The starting design was a nanobody of 124 residues, set against a phage protein from Eubacteriales. It lay across the target's strands, making contact through its framework as well as its three CDR loops.

Target sequence: MTIYVLHGYADGLIDPIANTDYEKVYEAMKTAYENALDGVTQEDSDREYSFLEGWSATAVVHGEWKEWQIARLEV

Starting nanobody: DVQLVESGGGLVHPGGSLRLSCAASGRLDSINSMGWFRQAPGKDREFVAAIRWENGRPYYADSVQGRFTISRDNDKNSVYLQMNSLKPEDTAVYYCAALDYVEENNFYIPGVYWGRGTQVTVSS

Predicted structure:
């Protein structure tokens, strides 16, 4: 059985989110990424190292580095 | 614990160059990326450059693109920042940072680590 686990570091370790449905885990990652960037201006250098991808997201927000990743586990 | 030690800061004239070094020590099994941030007096800390460890791909803030070059040495767990064509607005404390994963019970735990910083001053 395959499960997908969102984990990461955003002001400390995040509580992991797990589901057998990849899309639910991806939407959780996307929401976390978008919430972290809420209120950050387009001209802020922080946005220059902020990326949302299929299996990971990286955000730099107010000089803080945040990272999310989706792990695929066979159980 | 992971420790980051920066070196290479100093005082230079505008148009000059400096090369910063950052060595990571401690238990570093799975470095994901390393990079540089800076903080000028009275300003928030800002991103400067980073490098992804798996493929060596560099990333730069627009303000330093073309002037700064980040590079790495995998064998020494070290990252370097070559700073050319320095301007007074590059004056700041430069902090090394690392994203590392530590394996615990077959699960990788991410952590972000920061160095103590090195002063770069660009002045006439």
């Amino acid at each position: 059985m395959t499960i997908y686990v969102l984990h990461g570091y955003a002001d400390g370790l995040i509580d992991p989110i797990a589901n057998t449905d990849y899309e639910k885990v991806y939407e959780a990652m996307k929401t976390a990424y978008e919430n972290a960037l809420d209120g950050v201006t387009q001209e802020d250098s922080d946005r220059e190292y902020s990326f949302l991808e299929g299996w990971s997201a990286t955000a730099v927000v107010h000089g803080e580095w945040k990272e999310w990743q989706i792990a695929r586990l066979e159980v | 614990d992971v420790q980051l030690v920066e070196s290479g800061g100093g005082l230079v004239h505008p148009g000059g160059s400096l090369r910063l070094s950052c060595a990571a020590s401690g238990r570093l099994d799975s470095i994901n990326s390393m990079g540089w941030f800076r903080q000028a007096p009275g300003k928030d800390r800002e991103f400067v450059a980073a490098i992804r460890w798996e493929n060596g791909r560099p990333y730069y803030a627009d303000s330093v693109q073309g002037r700064f070059t980040i590079s790495r040495d995998n064998d020494k767990n070290s990252v370097y920042l070559q700073m050319n064509s320095l301007k007074p607005e590059d004056t700041a404390v430069y902090y090394c940072a690392a994203l590392d994963y530590v394996e615990e019970n077959n699960f990788y735990i991410p952590g972000v680590y920061w160095g103590r910083g090195t002063q770069v001053t660009v002045s006439s």

All structures and binding effects described here came from structure prediction, not from laboratory experiments. Numbering runs sequentially along each chain, and residues belong to the nanobody unless assigned to the target.

Target W65 was a hub, surrounded by S33, F37, A97, L99 and V112, while F47, A50 and Y59 gathered around target Y49. Framework R45 formed a salt bridge with target E64, and CDR3 reached target H7, Y9, L13 and Q69. Each variant was compared with the parent sequence, meaning the best design up to that point.

The first mutation, S33Q, replaced a CDR1 serine that rested against target W65. Predicted binding improved, and the variant became the parent sequence. Glutamine kept that contact and also packed against and hydrogen-bonded to target Y49, probably because its longer side chain could span the two aromatics. Elsewhere, the Y108 backbone gained a hydrogen bond to target H7, and E46 lost one to target S45.

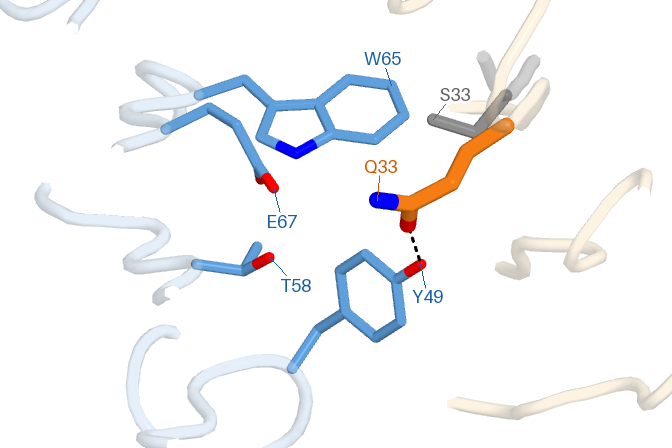
S33Q near target Y49 and W65, with the old side chain gray, the new one orange and target residues blue. In every panel, a dashed line is a polar contact in that particular model; the text goes by what most predictions agree on, which may be fewer bonds.

In A50L+A97Y+A98Q+Y108E, the original alanines lay against target Y49 (A50) and W65 (A97 and, marginally, A98), while Y108 bonded to target H7. Predicted affinity fell sharply, and the parent sequence stayed. The variant had no reliable placement on the target; enlarging three alanines may have crowded the interface.

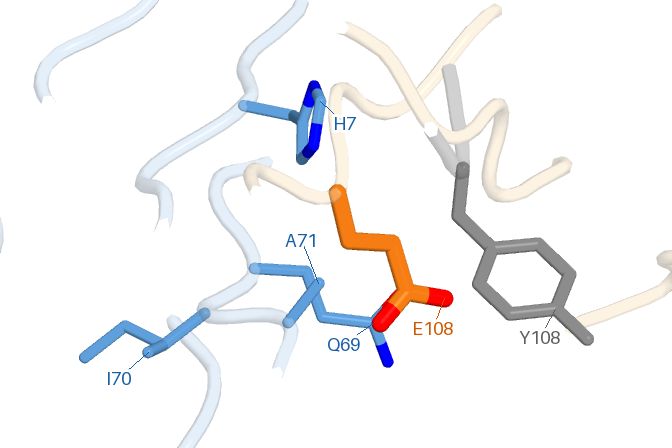
Y108E overlaid on the parent's pose, near target H7, Q69 and A71.

Next came G35L+Y59I+L99I+Y101N. G35 grazed target W65, Y59 touched target Y49 and F51, L99 met target W65 and E67, and Y101 contacted target E67 and Q69. The modelled interaction became much weaker, so the set was dropped. Its binding geometry was uncertain, though losing two tyrosine rings plausibly cost packing surface.

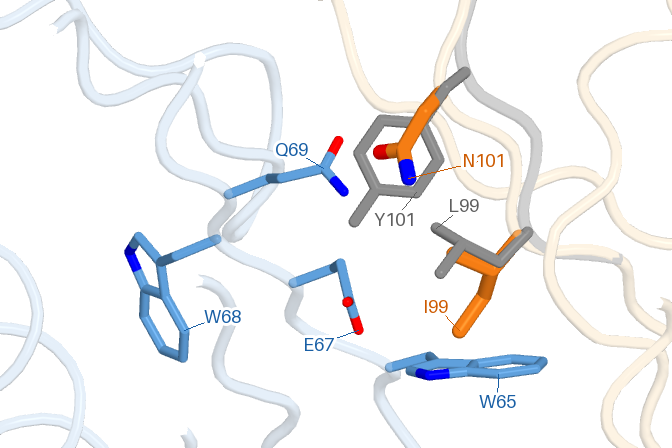
L99I and Y101N overlaid on the parent's pose, beside target W65, E67 and Q69.

Q33M+G35T+A97P+F107S changed three neighbors of target W65, along with F107, which lay on target V5 and L73. This variant was predicted to bind far worse and was discarded. No dependable pose emerged. Methionine cannot reproduce glutamine's hydrogen bond to target Y49, and proline restricts the backbone, so either could have contributed.

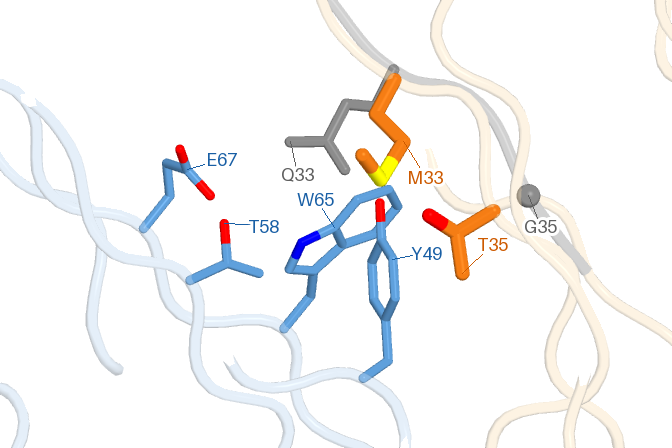
Q33M and G35T overlaid on the parent's pose, near target Y49 and W65.

L99S alone shortened the CDR3 side chain lying against target W65 and E67. Predicted binding was greatly reduced, and leucine stayed. With no convincing complex to inspect, one could only infer that this particular parent relied on leucine for packing or loop shape.

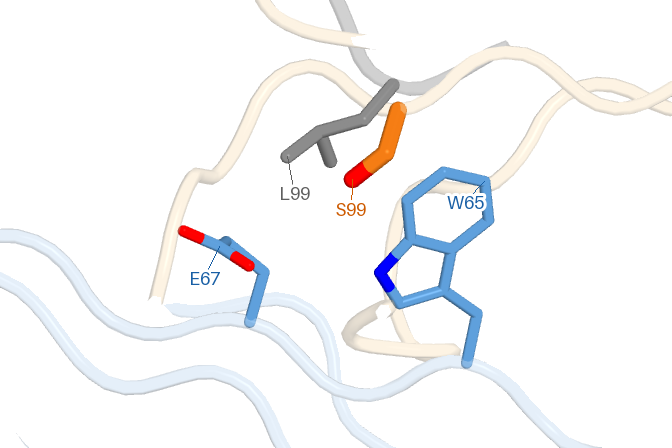
L99S overlaid on the parent's pose, beside target W65 and E67.

Q33F+M34V+Y101W+V112Y altered the glutamine bridging target Y49 and W65, a methionine at the edge of target W65, the tyrosine at target E67 and Q69, and the valine against target Y9 and W65. Predicted affinity dropped steeply, leaving the parent sequence in place. The pose was unresolved, but three larger aromatic side chains may have been too much to accommodate.

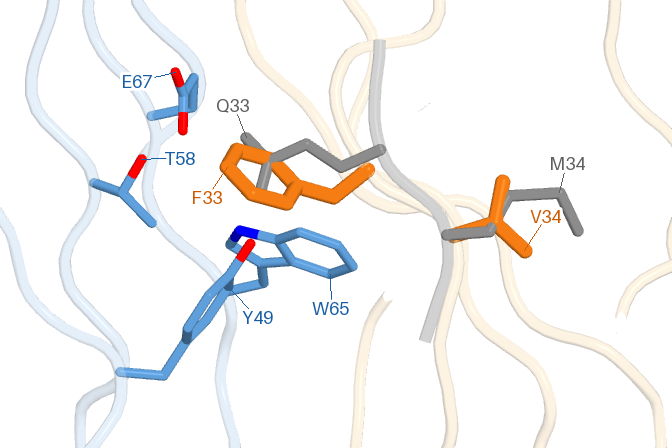
Q33F and M34V overlaid on the parent's pose, near target Y49 and W65.

Y108Q+G111W+V112Y concerned CDR3, where Y108 bonded to target H7, G111 brushed target Y9, and V112 touched target Y9 and W65. The modelled interaction got weaker, and the variant was set aside. It could not be placed with confidence; adjacent bulky rings might have fitted poorly beside the target's own.

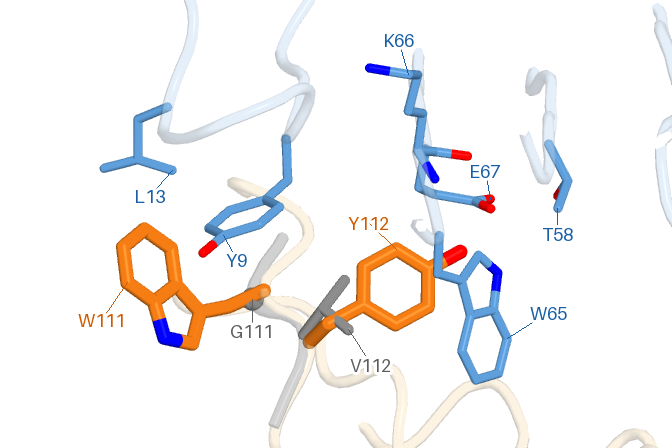
V112Y and G111W overlaid on the parent's pose, near target Y9, L13 and W65.

Y101S+I109A+P110G replaced residues contacting target E67 and Q69, target L13, and target G8 and Y9, respectively. Predicted binding was much reduced, and none was kept. No trustworthy pose was found. All three removed side-chain surface, and glycine probably also loosened a loop that proline had stiffened.

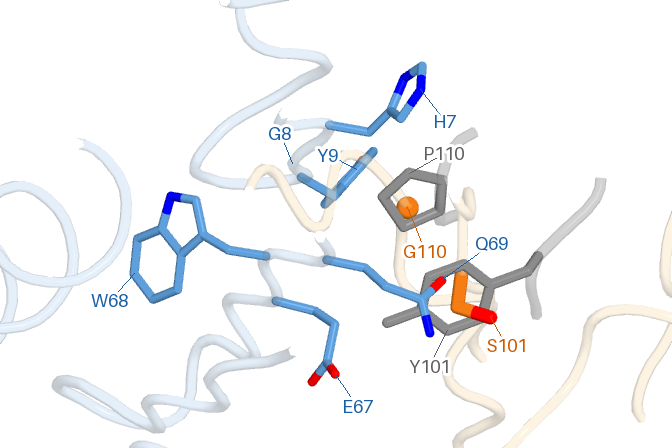
P110G and Y101S overlaid on the parent's pose, near target G8, Y9, E67 and Q69.

In P58T+F107V+Y108P+G111K, P58 had no persistent target contact, F107 lay on target V5 and L73, Y108 bonded to target H7, and G111 skimmed target Y9. Predicted affinity rose, making this the new parent sequence. V107 now met target H7 and L73, and K111 lay against target Y9 and L13. I109 gained contact with target H7 and F47 with target E48. T58 stayed clear of the target, and P108, lacking a backbone NH, only grazed target H7. CDR3 may have settled more snugly, although no single mutation could be credited.

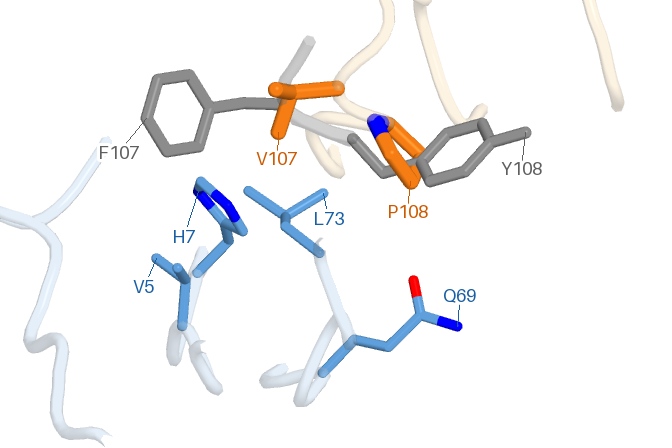
F107V and Y108P beside target V5, H7 and L73.

A97K+K111V+V112I changed A97 at target W65, K111 at target Y9 and L13, and V112, which touched target Y9 and W65 and now bonded to the former through its backbone. The modelled interaction weakened greatly, so the parent sequence stood. No pose was convincing; a long, charged lysine at 97 perhaps suited the tryptophan's surroundings poorly.

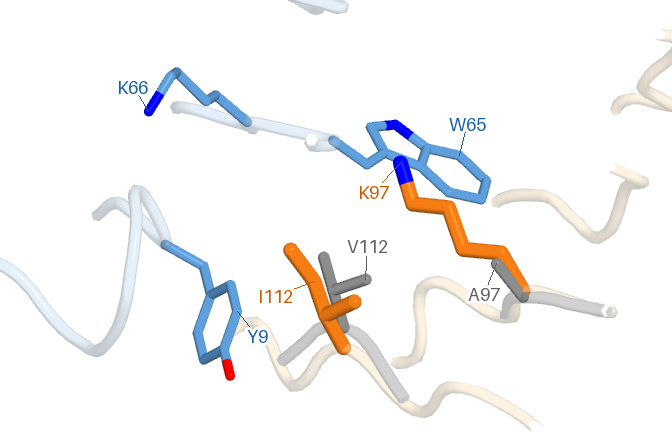
V112I and A97K overlaid on the parent's pose, near target Y9 and W65.

Q33V+A50V+I109Y involved two neighbors of target Y49 and the isoleucine against target H7 and L13. The variant was predicted to bind much worse and was not retained. Its placement was unreliable, but valine at 33 lacks both glutamine's reach and its amide, a possible cause.

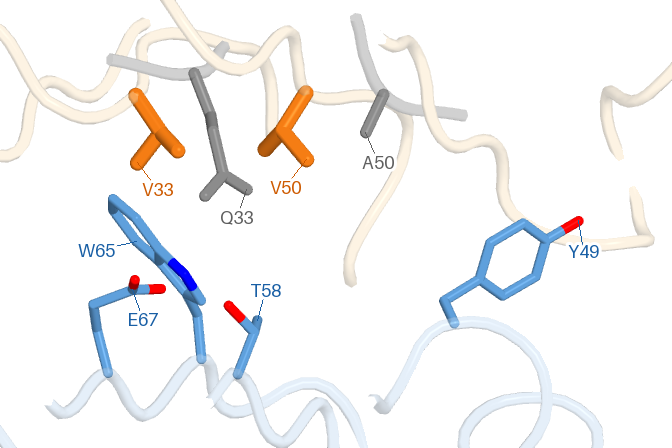
Q33V and A50V near target Y49 and W65.

Q33V+M34V+Y101T again replaced the bridging glutamine, together with M34 near target W65 and Y101 against target Q69. Predicted affinity fell a long way, and the parent sequence was kept. The pose was again uncertain. The repeat cast suspicion on Q33V without isolating it.

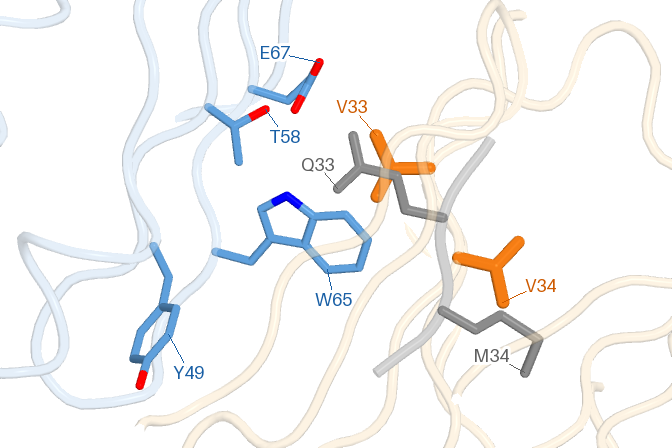
Q33V and M34V near target Y49 and W65.

A98L+Y101I+K111P altered a marginal contact with target W65, the ring at target Q69, and the lysine along target Y9 and L13. Predicted binding was strongly reduced, and these mutations were dropped. No credible complex formed in the model; lost packing or a backbone strained by consecutive prolines could have been responsible.

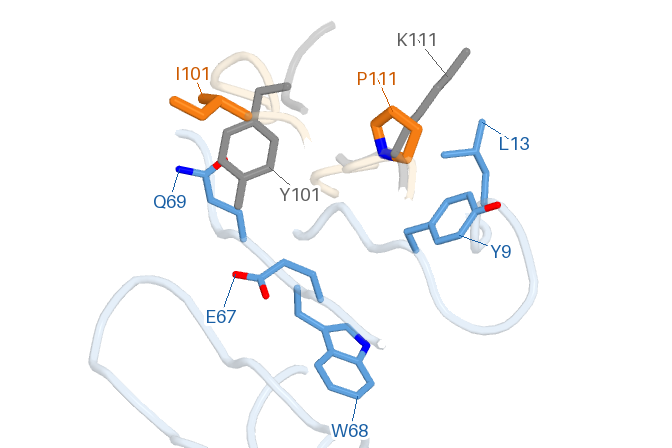
K111P and Y101I overlaid on the parent's pose, near target Y9, L13 and Q69.

G35I+A50T+V107P changed residues beside target W65, target Y49, and target H7 and L73, respectively. The modelled interaction was far weaker, so nothing was carried forward. The orientation was indeterminate, though branched side chains at 35 and 50 may have needed more room than was available.

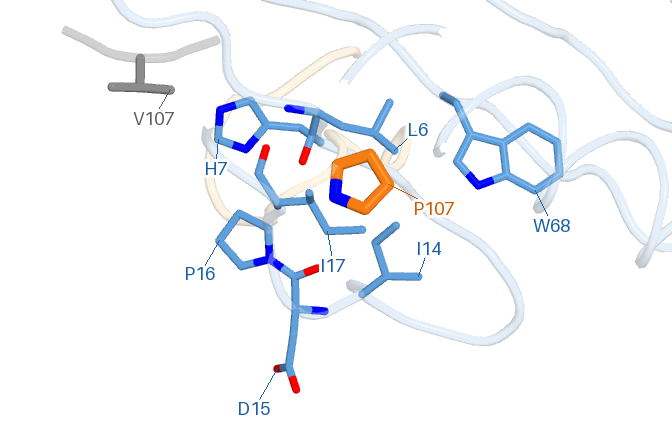
V107P overlaid on the parent's pose, near target L6, H7 and I14.

Q33Y+A97W+V112K replaced three residues that all touched target W65, with Q33 also reaching target Y49 and V112 target Y9. Predicted affinity plunged, and the parent sequence remained. No pose could be trusted, but crowding around the tryptophan was a reasonable guess.

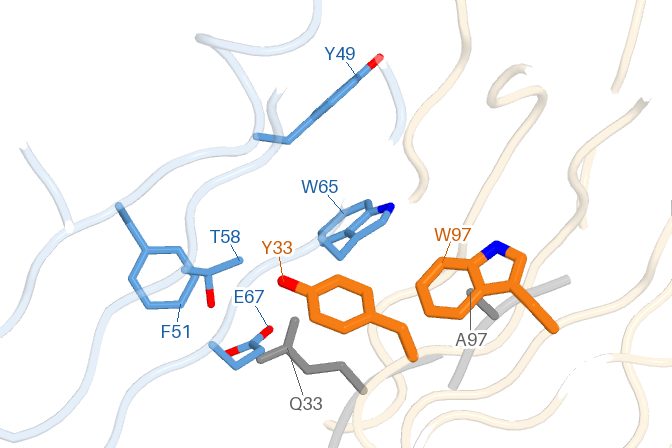
Q33Y and A97W near target Y49, F51 and W65.

W53F+L99S+E103Y combined two positions lacking stable target contacts with the leucine against target W65 and E67. The variant was predicted to bind better and became the parent sequence. S99 kept both contacts, while F53 and Y103 had no lasting ones. Q33 gained a hydrogen bond to target E67, perhaps using space vacated by leucine. R52 lost a hydrogen bond to target Y49 and took over from Y59 against target F51. Since L99S alone had sharply reduced predicted binding in an earlier parent, its effect seemed to depend on the surrounding sequence.

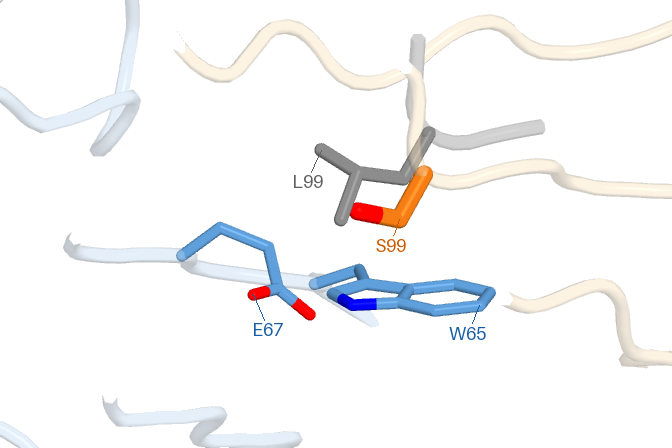
L99S beside target W65 and E67.

L28T+D29S+R57K changed CDR1 and CDR2 residues that had no regular contact with the target. Predicted binding improved, and all three were kept. The replacements also stayed off the target, while Y59 displaced R52 at target F51. These contacts did not explain the gain.

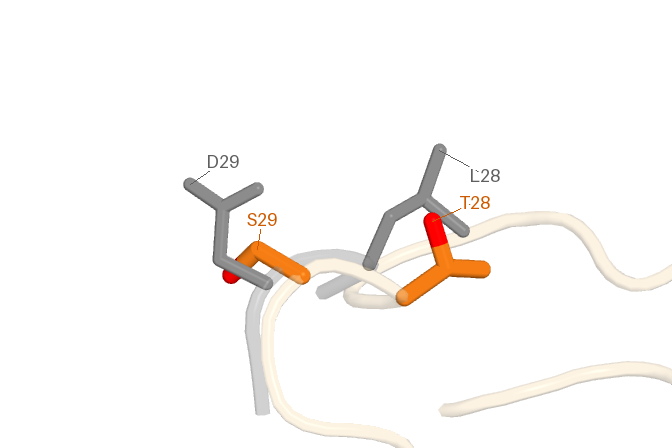
L28T and D29S, with no target residue close enough to be drawn.

That variant was the best overall, carrying S33Q, P58T+F107V+Y108P+G111K, W53F+L99S+E103Y and L28T+D29S+R57K. It was predicted to bind far better than the starting design, with moderate confidence in the modelled interface.

Final sequence: DVQLVESGGGLVHPGGSLRLSCAASGRTSSINQMGWFRQAPGKDREFVAAIRFENGKTYYADSVQGRFTISRDNDKNSVYLQMNSLKPEDTAVYYCAASDYVYENNVPIPKVYWGRGTQVTVSS

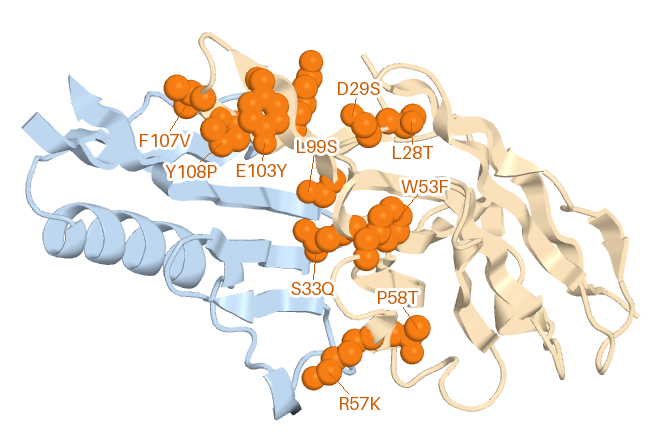
The final complex, with the target pale blue, the nanobody pale orange and side chains that differ from the start as orange spheres.

For this target, the predictions favored close packing around target W65 and Y49, supported by well-placed polar groups. Glutamine at 33 had the clearest support, touching both rings and hydrogen-bonding to target Y49 and E67. Aromatic F37, F47 and Y59 supplied packing, while R45 and R52 paired with target E64 and E53, although of these only Y59 was ever mutated. In CDR3, the favored arrangement put Y101 on target Q69, compact nonpolar V107, I109 and P110 along target H7, and K111 and V112 against target Y9. Position 99 accepted serine in only one of the two settings tried.

The predictions disfavored variants that enlarged G35, A50, A97, A98 or V112, or replaced Q33 or Y101. Those mutations always came in groups, so they marked combinations to avoid rather than individual prohibitions. The favored binder kept its side chains small beside the target's central rings and kept the glutamine that reached between them.